Mutational analysis of a minibinder against a Talaromyces EthD domain-containing protein

The target is an EthD domain-containing protein from Talaromyces.

Target sequence: MPIQGLIIAYRKPGLSPAEFQTHYENNHVPILQRLAGDDFFLSHQRFYLSRGDGVPTPATIVLGGDQDFDYDALTIVTFKDKEHMDRFNAKTGSPEARQEIEADEERFVDRSKLKIVLFGDVKETVNEKV

Starting minibinder sequence: SRELAELQSAERIIIKDHEGSKNMWGLMFESVLEADGDDDGDEEEKERRREEIREGYRAAREFYQRKLDAVRAEIAAAAAQ

Backbone model:
């Protein structure tokens, strides 16, 4: 049974949304891939808020307020099963791995606000007509 | 001072990282305990898995404790200035 988690990330003060996205895509994910090897997530999906061109660069909000969408990325991770997650966590939880991961996070994330949680149930309805 | 405030912020982040590490290793322990109860596996392999997780947990806890001790020493030095 797949296990999914949520990561909410805030850009490091002083970075633009574009700089934050570029670092996540080009630096951070490759570090995780290297450290985890074959035990990397089945999927690591990064959702970056759509933002206008103005200054400040607020999210494009359909409903809610700015404070409801103050994060910069929402990431959904997927493991095949509990054993896969355990292997990933053992590889990335060693002192050596944590040193590399946390140092890289310090380059682009406000780590005081970083949040990670596991989902209990994941339900999906698909439109089979499209 | 600005330096002291930055060190105190770093301390809070290390405390958070330490707690996250504890939670992560705790989930691994739960998996090992469930396998022991439900699985007719090799007893030598089960013991190796348990010991590997204990060693990893101990190493991770020592790692974060060293980081915390170091930043607290810097805070004490900065506060004395």
């Amino acid at each position: 049974m797949p296990i999914q988690g949520l990561i909410i990330a805030y850009r490091k003060p002083g970075l633009s949304p574009a700089e934050f996205q570029t670092h996540y895509e080009n630096n951070h994910v490759p570090i995780l891939q290297r450290l985890a090897g074959d035990d990397f997530f089945l999927s690591h999906q990064r959702f970056y808020l759509s933002r206008g061109d103005g200054v400040p660069t607020p999210a494009t909000i359909v409903l809610g307020g700015d404070q409801d969408f103050d994060y910069d990325a929402l990431t959904i991770v997927t493991f095949k099963d509990k054993e896969h997650m355990d292997r990933f966590n053992a590889k990335t939880g060693s002192p050596e791995a944590r040193q590399e991961i946390e140092a890289d996070e310090e380059r682009f994330v406000d780590r005081s606000k970083l949040k990670i949680v596991l989902f209990g149930d994941v339900k999906e309805t698909v439109n089979e007509k499209v | 001072s600005r330096e002291l405030a930055e060190l105190q912020s770093a301390e809070r982040i290390i405390i958070k990282d330490h707690e996250g590490s504890k939670n992560m290793w705790g989930l691994m322990f739960e998996s090992v305990l469930e396998a022991d109860g439900d699985d007719d596996g090799d007893e030598e392999e089960k013991e190796r898995r348990r010991e590997e997780i204990r060693e990893g947990y101990r190493a991770a806890r020592e790692f974060y404790q060293r980081k915390l001790d170091a930043v607290r020493a810097e805070i004490a030095a900065a506060a004395a200035q």

All structures, and every gain, loss or retention of binding, are computed rather than measured.

In the Ile13Lys/Tyr64Trp candidate, predicted recognition of the target is far poorer than in the starting design. Originally, Ile13 on binder helix 1 rests against target Arg111 and Ser112, while Tyr64 on helix 2 contacts target Arg98 and hydrogen-bonds to Glu102. The candidate cannot be placed reliably on the target. Lysine may be repelled by Arg111, and the bulkier tryptophan lacks the tyrosine hydroxyl, but these effects cannot be separated. The starting design remains the current lead.

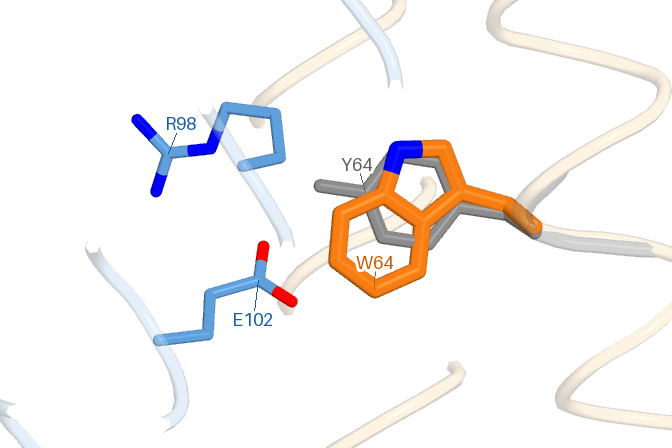
Tyr64Trp is overlaid on the earlier pose, with the old side chain gray, the new one orange, and target Arg98 and Glu102 blue. Here and below, any dashes link polar atoms that lie close in one sampled model; the text follows the consensus of the predictions, so the two can differ.

The predicted affinity conferred by Arg61His exceeds that of the current lead. Neither residue at this helix 2 position contacts the target consistently. Elsewhere, target Lys82 exchanges its salt bridge with binder Glu34 for hydrogen bonds to binder Ser31 and the Leu27 backbone, so the benefit may be indirect. This candidate becomes the current lead.

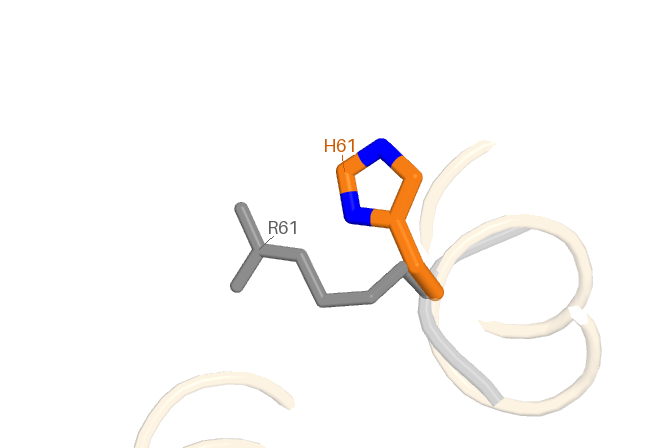
Arg61His is shown, with no target residue near enough to draw.

Ser9Lys/Asp40Glu moves predicted binding in neither direction. On helix 1, Lys9 forms a salt bridge with target Asp110 where serine had no stable partner, and binder Ile13 picks up contact with target Ser112. Loop position 40 stays unengaged. The new ion pair may gain too little over solvation to matter, and neither mutation is kept.

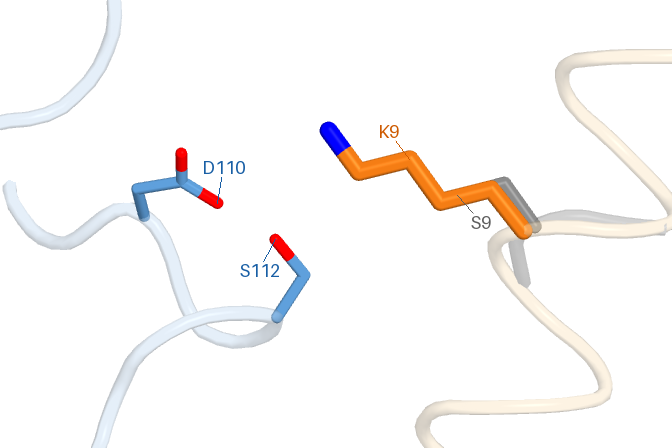
Ser9Lys is shown with target Asp110 and Ser112.

Taken alone, Met24Phe is expected to bind less tightly than the current lead. Met24 on helix 1 lies against target Asn89, whereas phenylalanine only grazes Asn89 and Ile116. A rigid ring seems to fit this site poorly, and an added contact between binder Trp25 and target Ala90 does not compensate. The mutation is dropped.

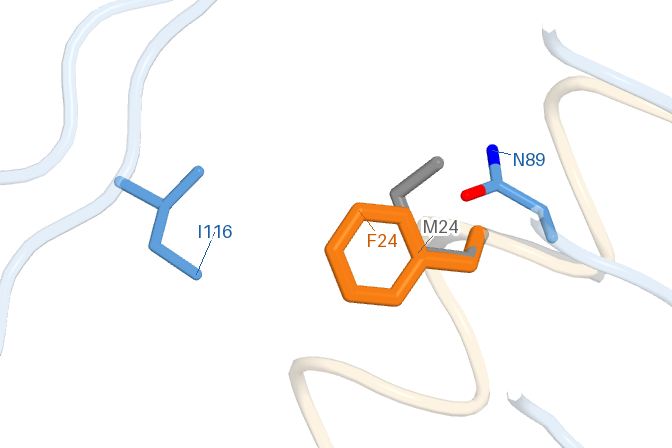
Met24Phe is shown with target Asn89 and Ile116.

The computed verdict on Ser9Lys/Gly20Ala/Leu27Met, all on helix 1, is neutral for binding. Lys9 again pairs with target Asp110, and position 20 has no lasting contact before or after. Position 27 trades a backbone hydrogen bond to target Lys82 for nonpolar contact with Leu118. These changes may offset one another or simply be small, and the current lead stands.

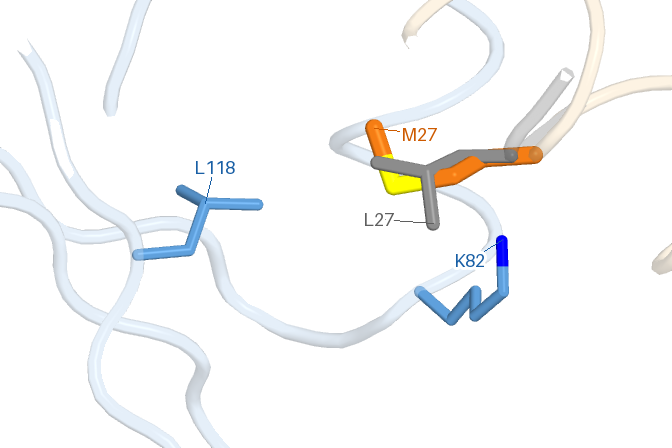
Leu27Met is shown with target Lys82 and Leu118.

In the Met28Tyr/Tyr64Leu/Lys67Gly candidate, modelled recognition is far poorer. In the current lead, Met28 on helix 1 lies across target Asp86, Asn89 and Ala90, while binder Tyr64 and Lys67 hold target Glu102 by a hydrogen bond and a salt bridge. No dependable binding mode emerges after mutation. Leucine and glycine cannot supply those polar side-chain interactions, and tyrosine may crowd the methionine site, though no single cause is isolated. All three are discarded.

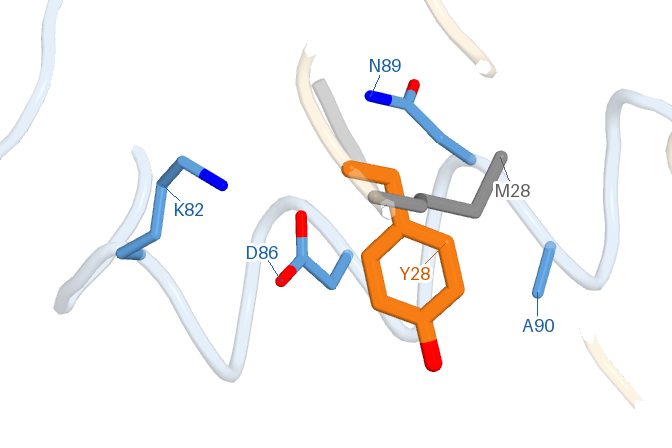
Met28Tyr is overlaid on the earlier pose beside target Lys82, Asp86, Asn89 and Ala90.

The predicted affinity of Asp17Asn/Ala59Leu/Ala60Leu roughly equals that of the current lead. Asp17 on helix 1 forms a salt bridge with target Arg111 but sits near the like-charged Glu102. Asparagine hydrogen-bonds to Arg111 instead, plausibly giving up attraction and repulsion together. On helix 2, Leu59 keeps the alanine's contact with target Pro95, and position 60 remains marginal. Binder Trp25 gains a hydrogen bond to the target Gly93 backbone, while binder Tyr64 loses target Arg98. The set is not adopted.

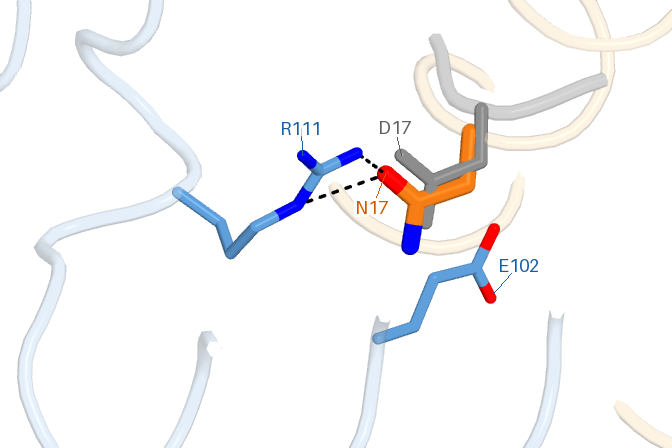
Asp17Asn is shown with target Glu102 and Arg111.

With Ser9Lys/Ile14Thr, computed binding stays about level. Here Lys9 only brushes target Asp110 and Ser112, and position 14 on helix 1 has no stable partner as either residue. Binder Ile13 again gains target Ser112. Lys9 has now accompanied three different sets of mutations without net benefit, which suggests a peripheral site. The current lead is unchanged.

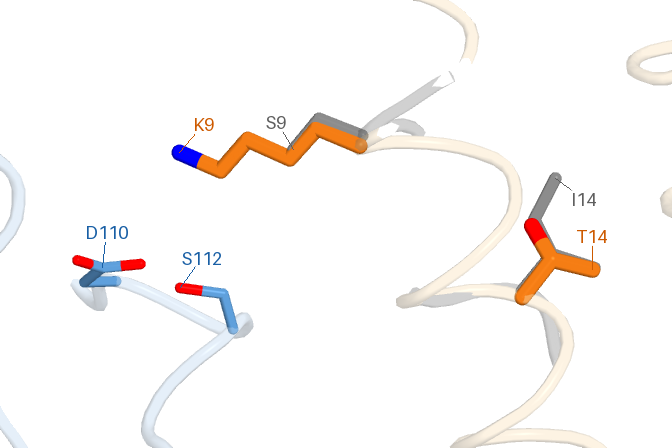
Ser9Lys/Ile14Thr is shown with target Asp110 and Ser112.

On its own, Ala59Tyr is predicted to bind less tightly than the current lead. The tyrosine preserves contact with target Pro95 and adds packing and a hydrogen bond to Glu96. On the other helix, however, binder Trp25 loses target Gly93, and the binder Leu27 backbone loses its bond to target Lys82. The large ring may shift the binder enough to cost more than it gains locally. Ala59 is retained.

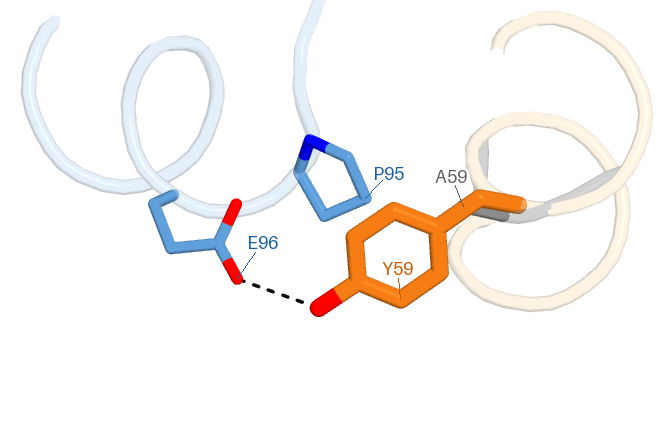
Ala59Tyr is shown with target Pro95 and Glu96.

Lys16Tyr is computed to destabilize binding. Lys16 on helix 1 hydrogen-bonds to the backbone of target loop residues Arg111, Ser112 and Leu114, whereas tyrosine keeps only the bond to Leu114. An ammonium group can donate to several carbonyls at once, which probably suits this loop better than a hydroxyl. Binder Met24 gains target Gly93, but binder Tyr64 loses target Arg98. The lysine stays.

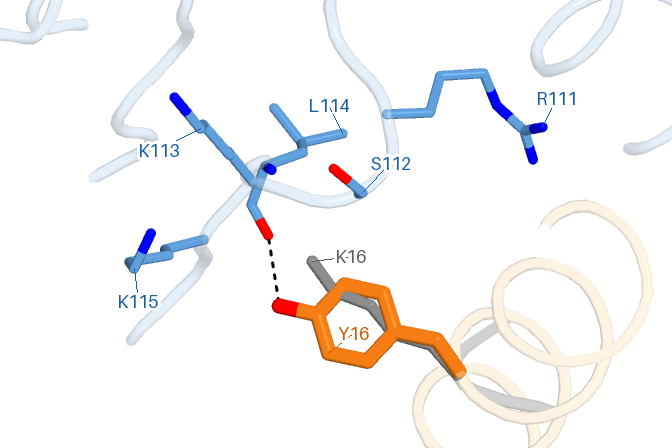
Lys16Tyr is shown with target Arg111, Ser112, Lys113, Leu114 and Lys115.

In the Met24Ile/Ile53Val candidate, predicted recognition is better. Ile24 sits against target Asn89 as methionine did, and position 53 on helix 2 has no persistent target contact in either form. The less flexible isoleucine might fill its site at a lower entropic cost, but the contacts do not explain the gain, and neither mutation is isolated. Both join His61 in the current lead.

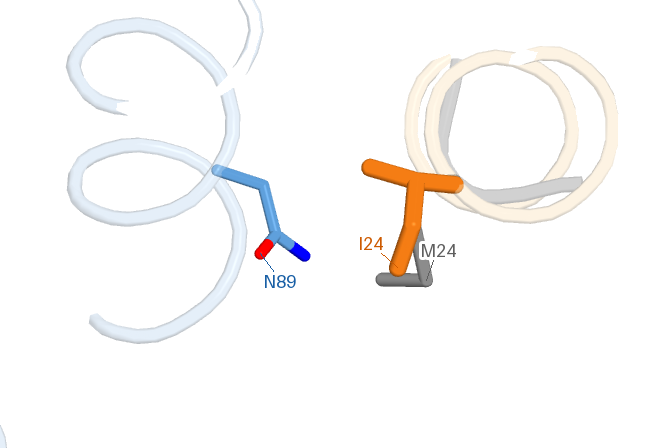
Met24Ile is shown with target Asn89.

The modelled affinity of Met28Gln/Ala59Phe trails that of the current lead. Gln28 still meets target Asp86 and Ala90 but loses Asn89, Phe59 contacts only target Pro95 as alanine did, and binder Asp17 no longer packs against target Glu102. A polar amide may cover the target helix less well than methionine. The result also echoes Ala59Tyr, so either mutation could be responsible, and neither is kept.

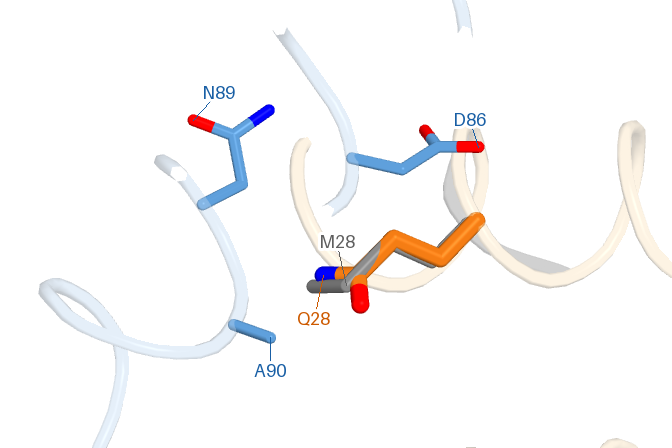
Met28Gln is shown with target Asp86, Asn89 and Ala90.

Ile13Lys/Asp17Ser sends predicted binding sharply downward. In the current lead, both positions engage target Arg111, Ile13 through packing and Asp17 through a salt bridge. The candidate has no trustworthy placement, but adding a positive charge while removing a negative one plausibly disfavors the arginine. Ile13Lys is now common to two large losses, although never tested alone. The pair is rejected.

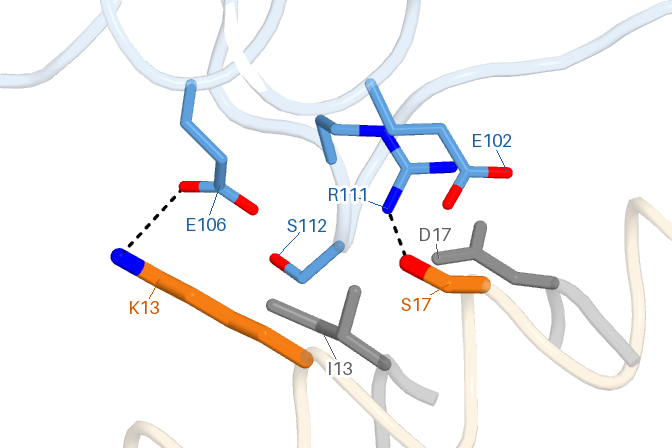
Ile13Lys/Asp17Ser is shown with target Glu102, Glu106, Arg111 and Ser112.

Taken as a whole, Asp36Glu/Gly37Ala/Lys46Ile is expected to bind more tightly than the current lead. Positions 36 and 37 lie late in helix 1 and position 46 in helix 2. None engages the target steadily before or after, so the contacts offer no explanation. Glutamate and alanine favor helices more than aspartate and glycine do, making a firmer scaffold one possibility. All three mutations are carried forward.

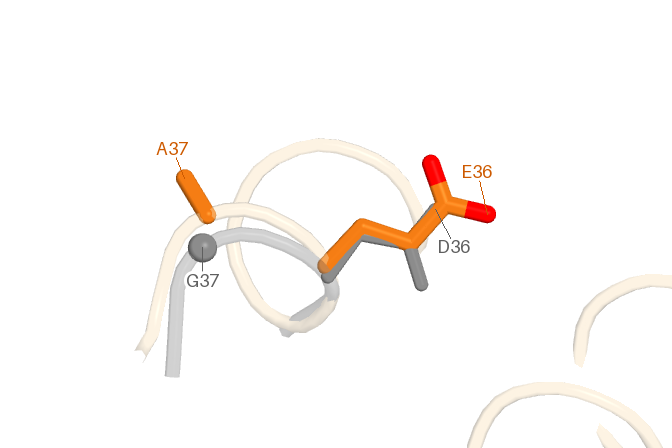
Asp36Glu/Gly37Ala is shown, with no target residue within drawing range.

The computed verdict on Ser31Asp/Arg49Glu is destabilizing. Ser31 on helix 1 hydrogen-bonds to target Asp86. Aspartate gains a salt bridge with target Lys82, but replaces that hydrogen bond with a close approach of like charges. On helix 2, Glu49 loses the arginine's faint contact with Asp86. Both mutations make the binder more negative around this acidic target residue, a likely reason for the loss. Neither is retained.

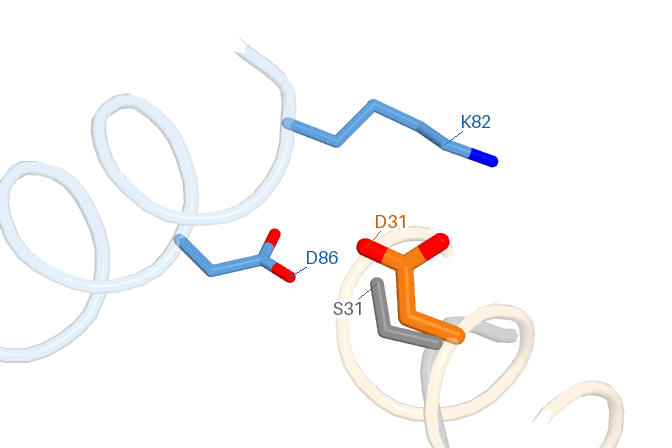
Ser31Asp is shown with target Lys82 and Asp86.

In the Phe63Tyr/Tyr64Ala candidate, predicted recognition is far poorer. Tyr63 on helix 2 keeps the phenylalanine's contacts with target Pro95 and Gln99, reaches Arg98 and hydrogen-bonds to Glu102. Ala64, however, loses both Arg98 and Glu102, and binder Asp17 loses its packing against target Glu102. A neighboring tyrosine apparently cannot stand in for Tyr64, even with the same partners. The current lead stands.

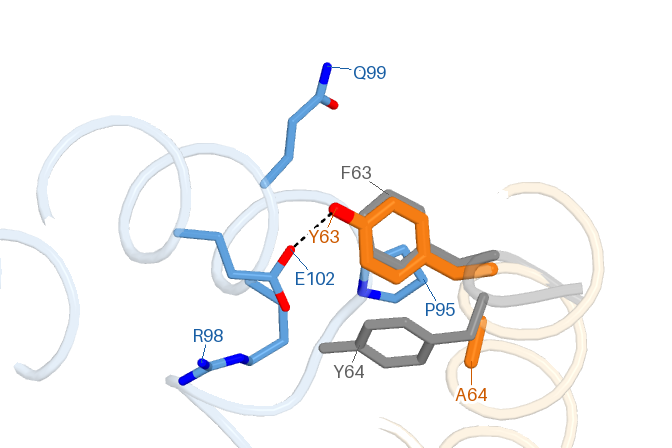
Phe63Tyr/Tyr64Ala is shown with target Pro95, Arg98, Gln99 and Glu102.

The predicted affinity conferred by Trp25Gln falls below that of the current lead. The indole on helix 1 rests on target Gly93, whereas glutamine finds no steady partner. Glycine leaves the backbone exposed, which probably suits a broad, flat ring. Binder Tyr64 also loses target Arg98, and new contacts from binder Ile13 and Arg49 to target Ser112 and Asp86, respectively, do not make up the difference. Trp25 is kept.

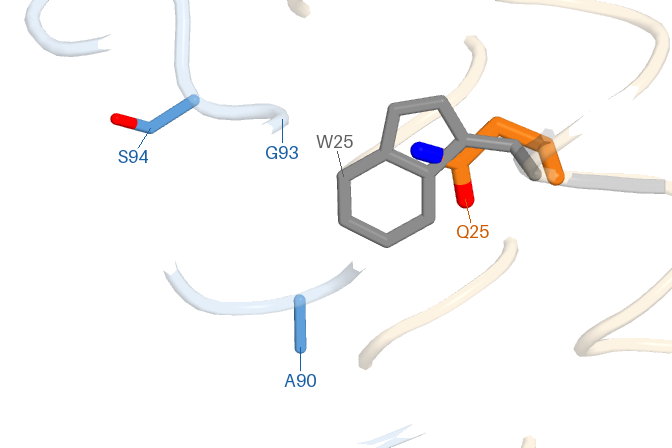
Trp25Gln is shown with target Ala90, Gly93 and Ser94.

The best design overall carries Met24Ile/Asp36Glu/Gly37Ala/Lys46Ile/Ile53Val/Arg61His. It is predicted to bind far better than the starting design, and its interface is modelled with confidence.

Final minibinder sequence: SRELAELQSAERIIIKDHEGSKNIWGLMFESVLEAEADDDGDEEEIERRREEVREGYRAAHEFYQRKLDAVRAEIAAAAAQ

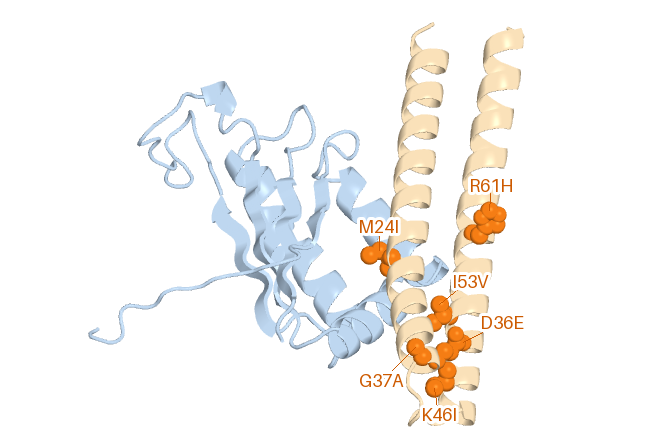
The final complex is shown with the target pale blue, the binder pale orange, and side chains that differ from the start as orange spheres.

The predictions favor preserving three groups of contacts. At the target loop from Arg111 to Leu114, they favor binder Lys16 as a donor to the backbone and nonpolar Ile13 against Arg111. Binder position 17 suits a polar partner for that arginine, either aspartate or, in the one combination tried, asparagine. Along the target helix from Asp86 to Gly93, they favor an aliphatic residue at binder position 24, tryptophan at 25, methionine at 28 and an uncharged hydrogen-bond donor such as serine at 31. From target Pro95 to Glu102, they favor a nonaromatic residue at binder position 59 and Phe63 against the proline, with binder Tyr64 and Lys67 engaging the glutamate.

Single mutations argue against phenylalanine at binder position 24, tyrosine at 16 or 59, and glutamine at 25. Combined mutations caution, less specifically, against positive charge at 13, added negative charge near target Asp86, and replacement of binder Met28 or especially Tyr64. New target contacts do not reliably improve predicted binding. Five of the six retained mutations lie at positions without steady target contact, so the predictions favor keeping the interface chemistry largely intact while refining the helices that present it.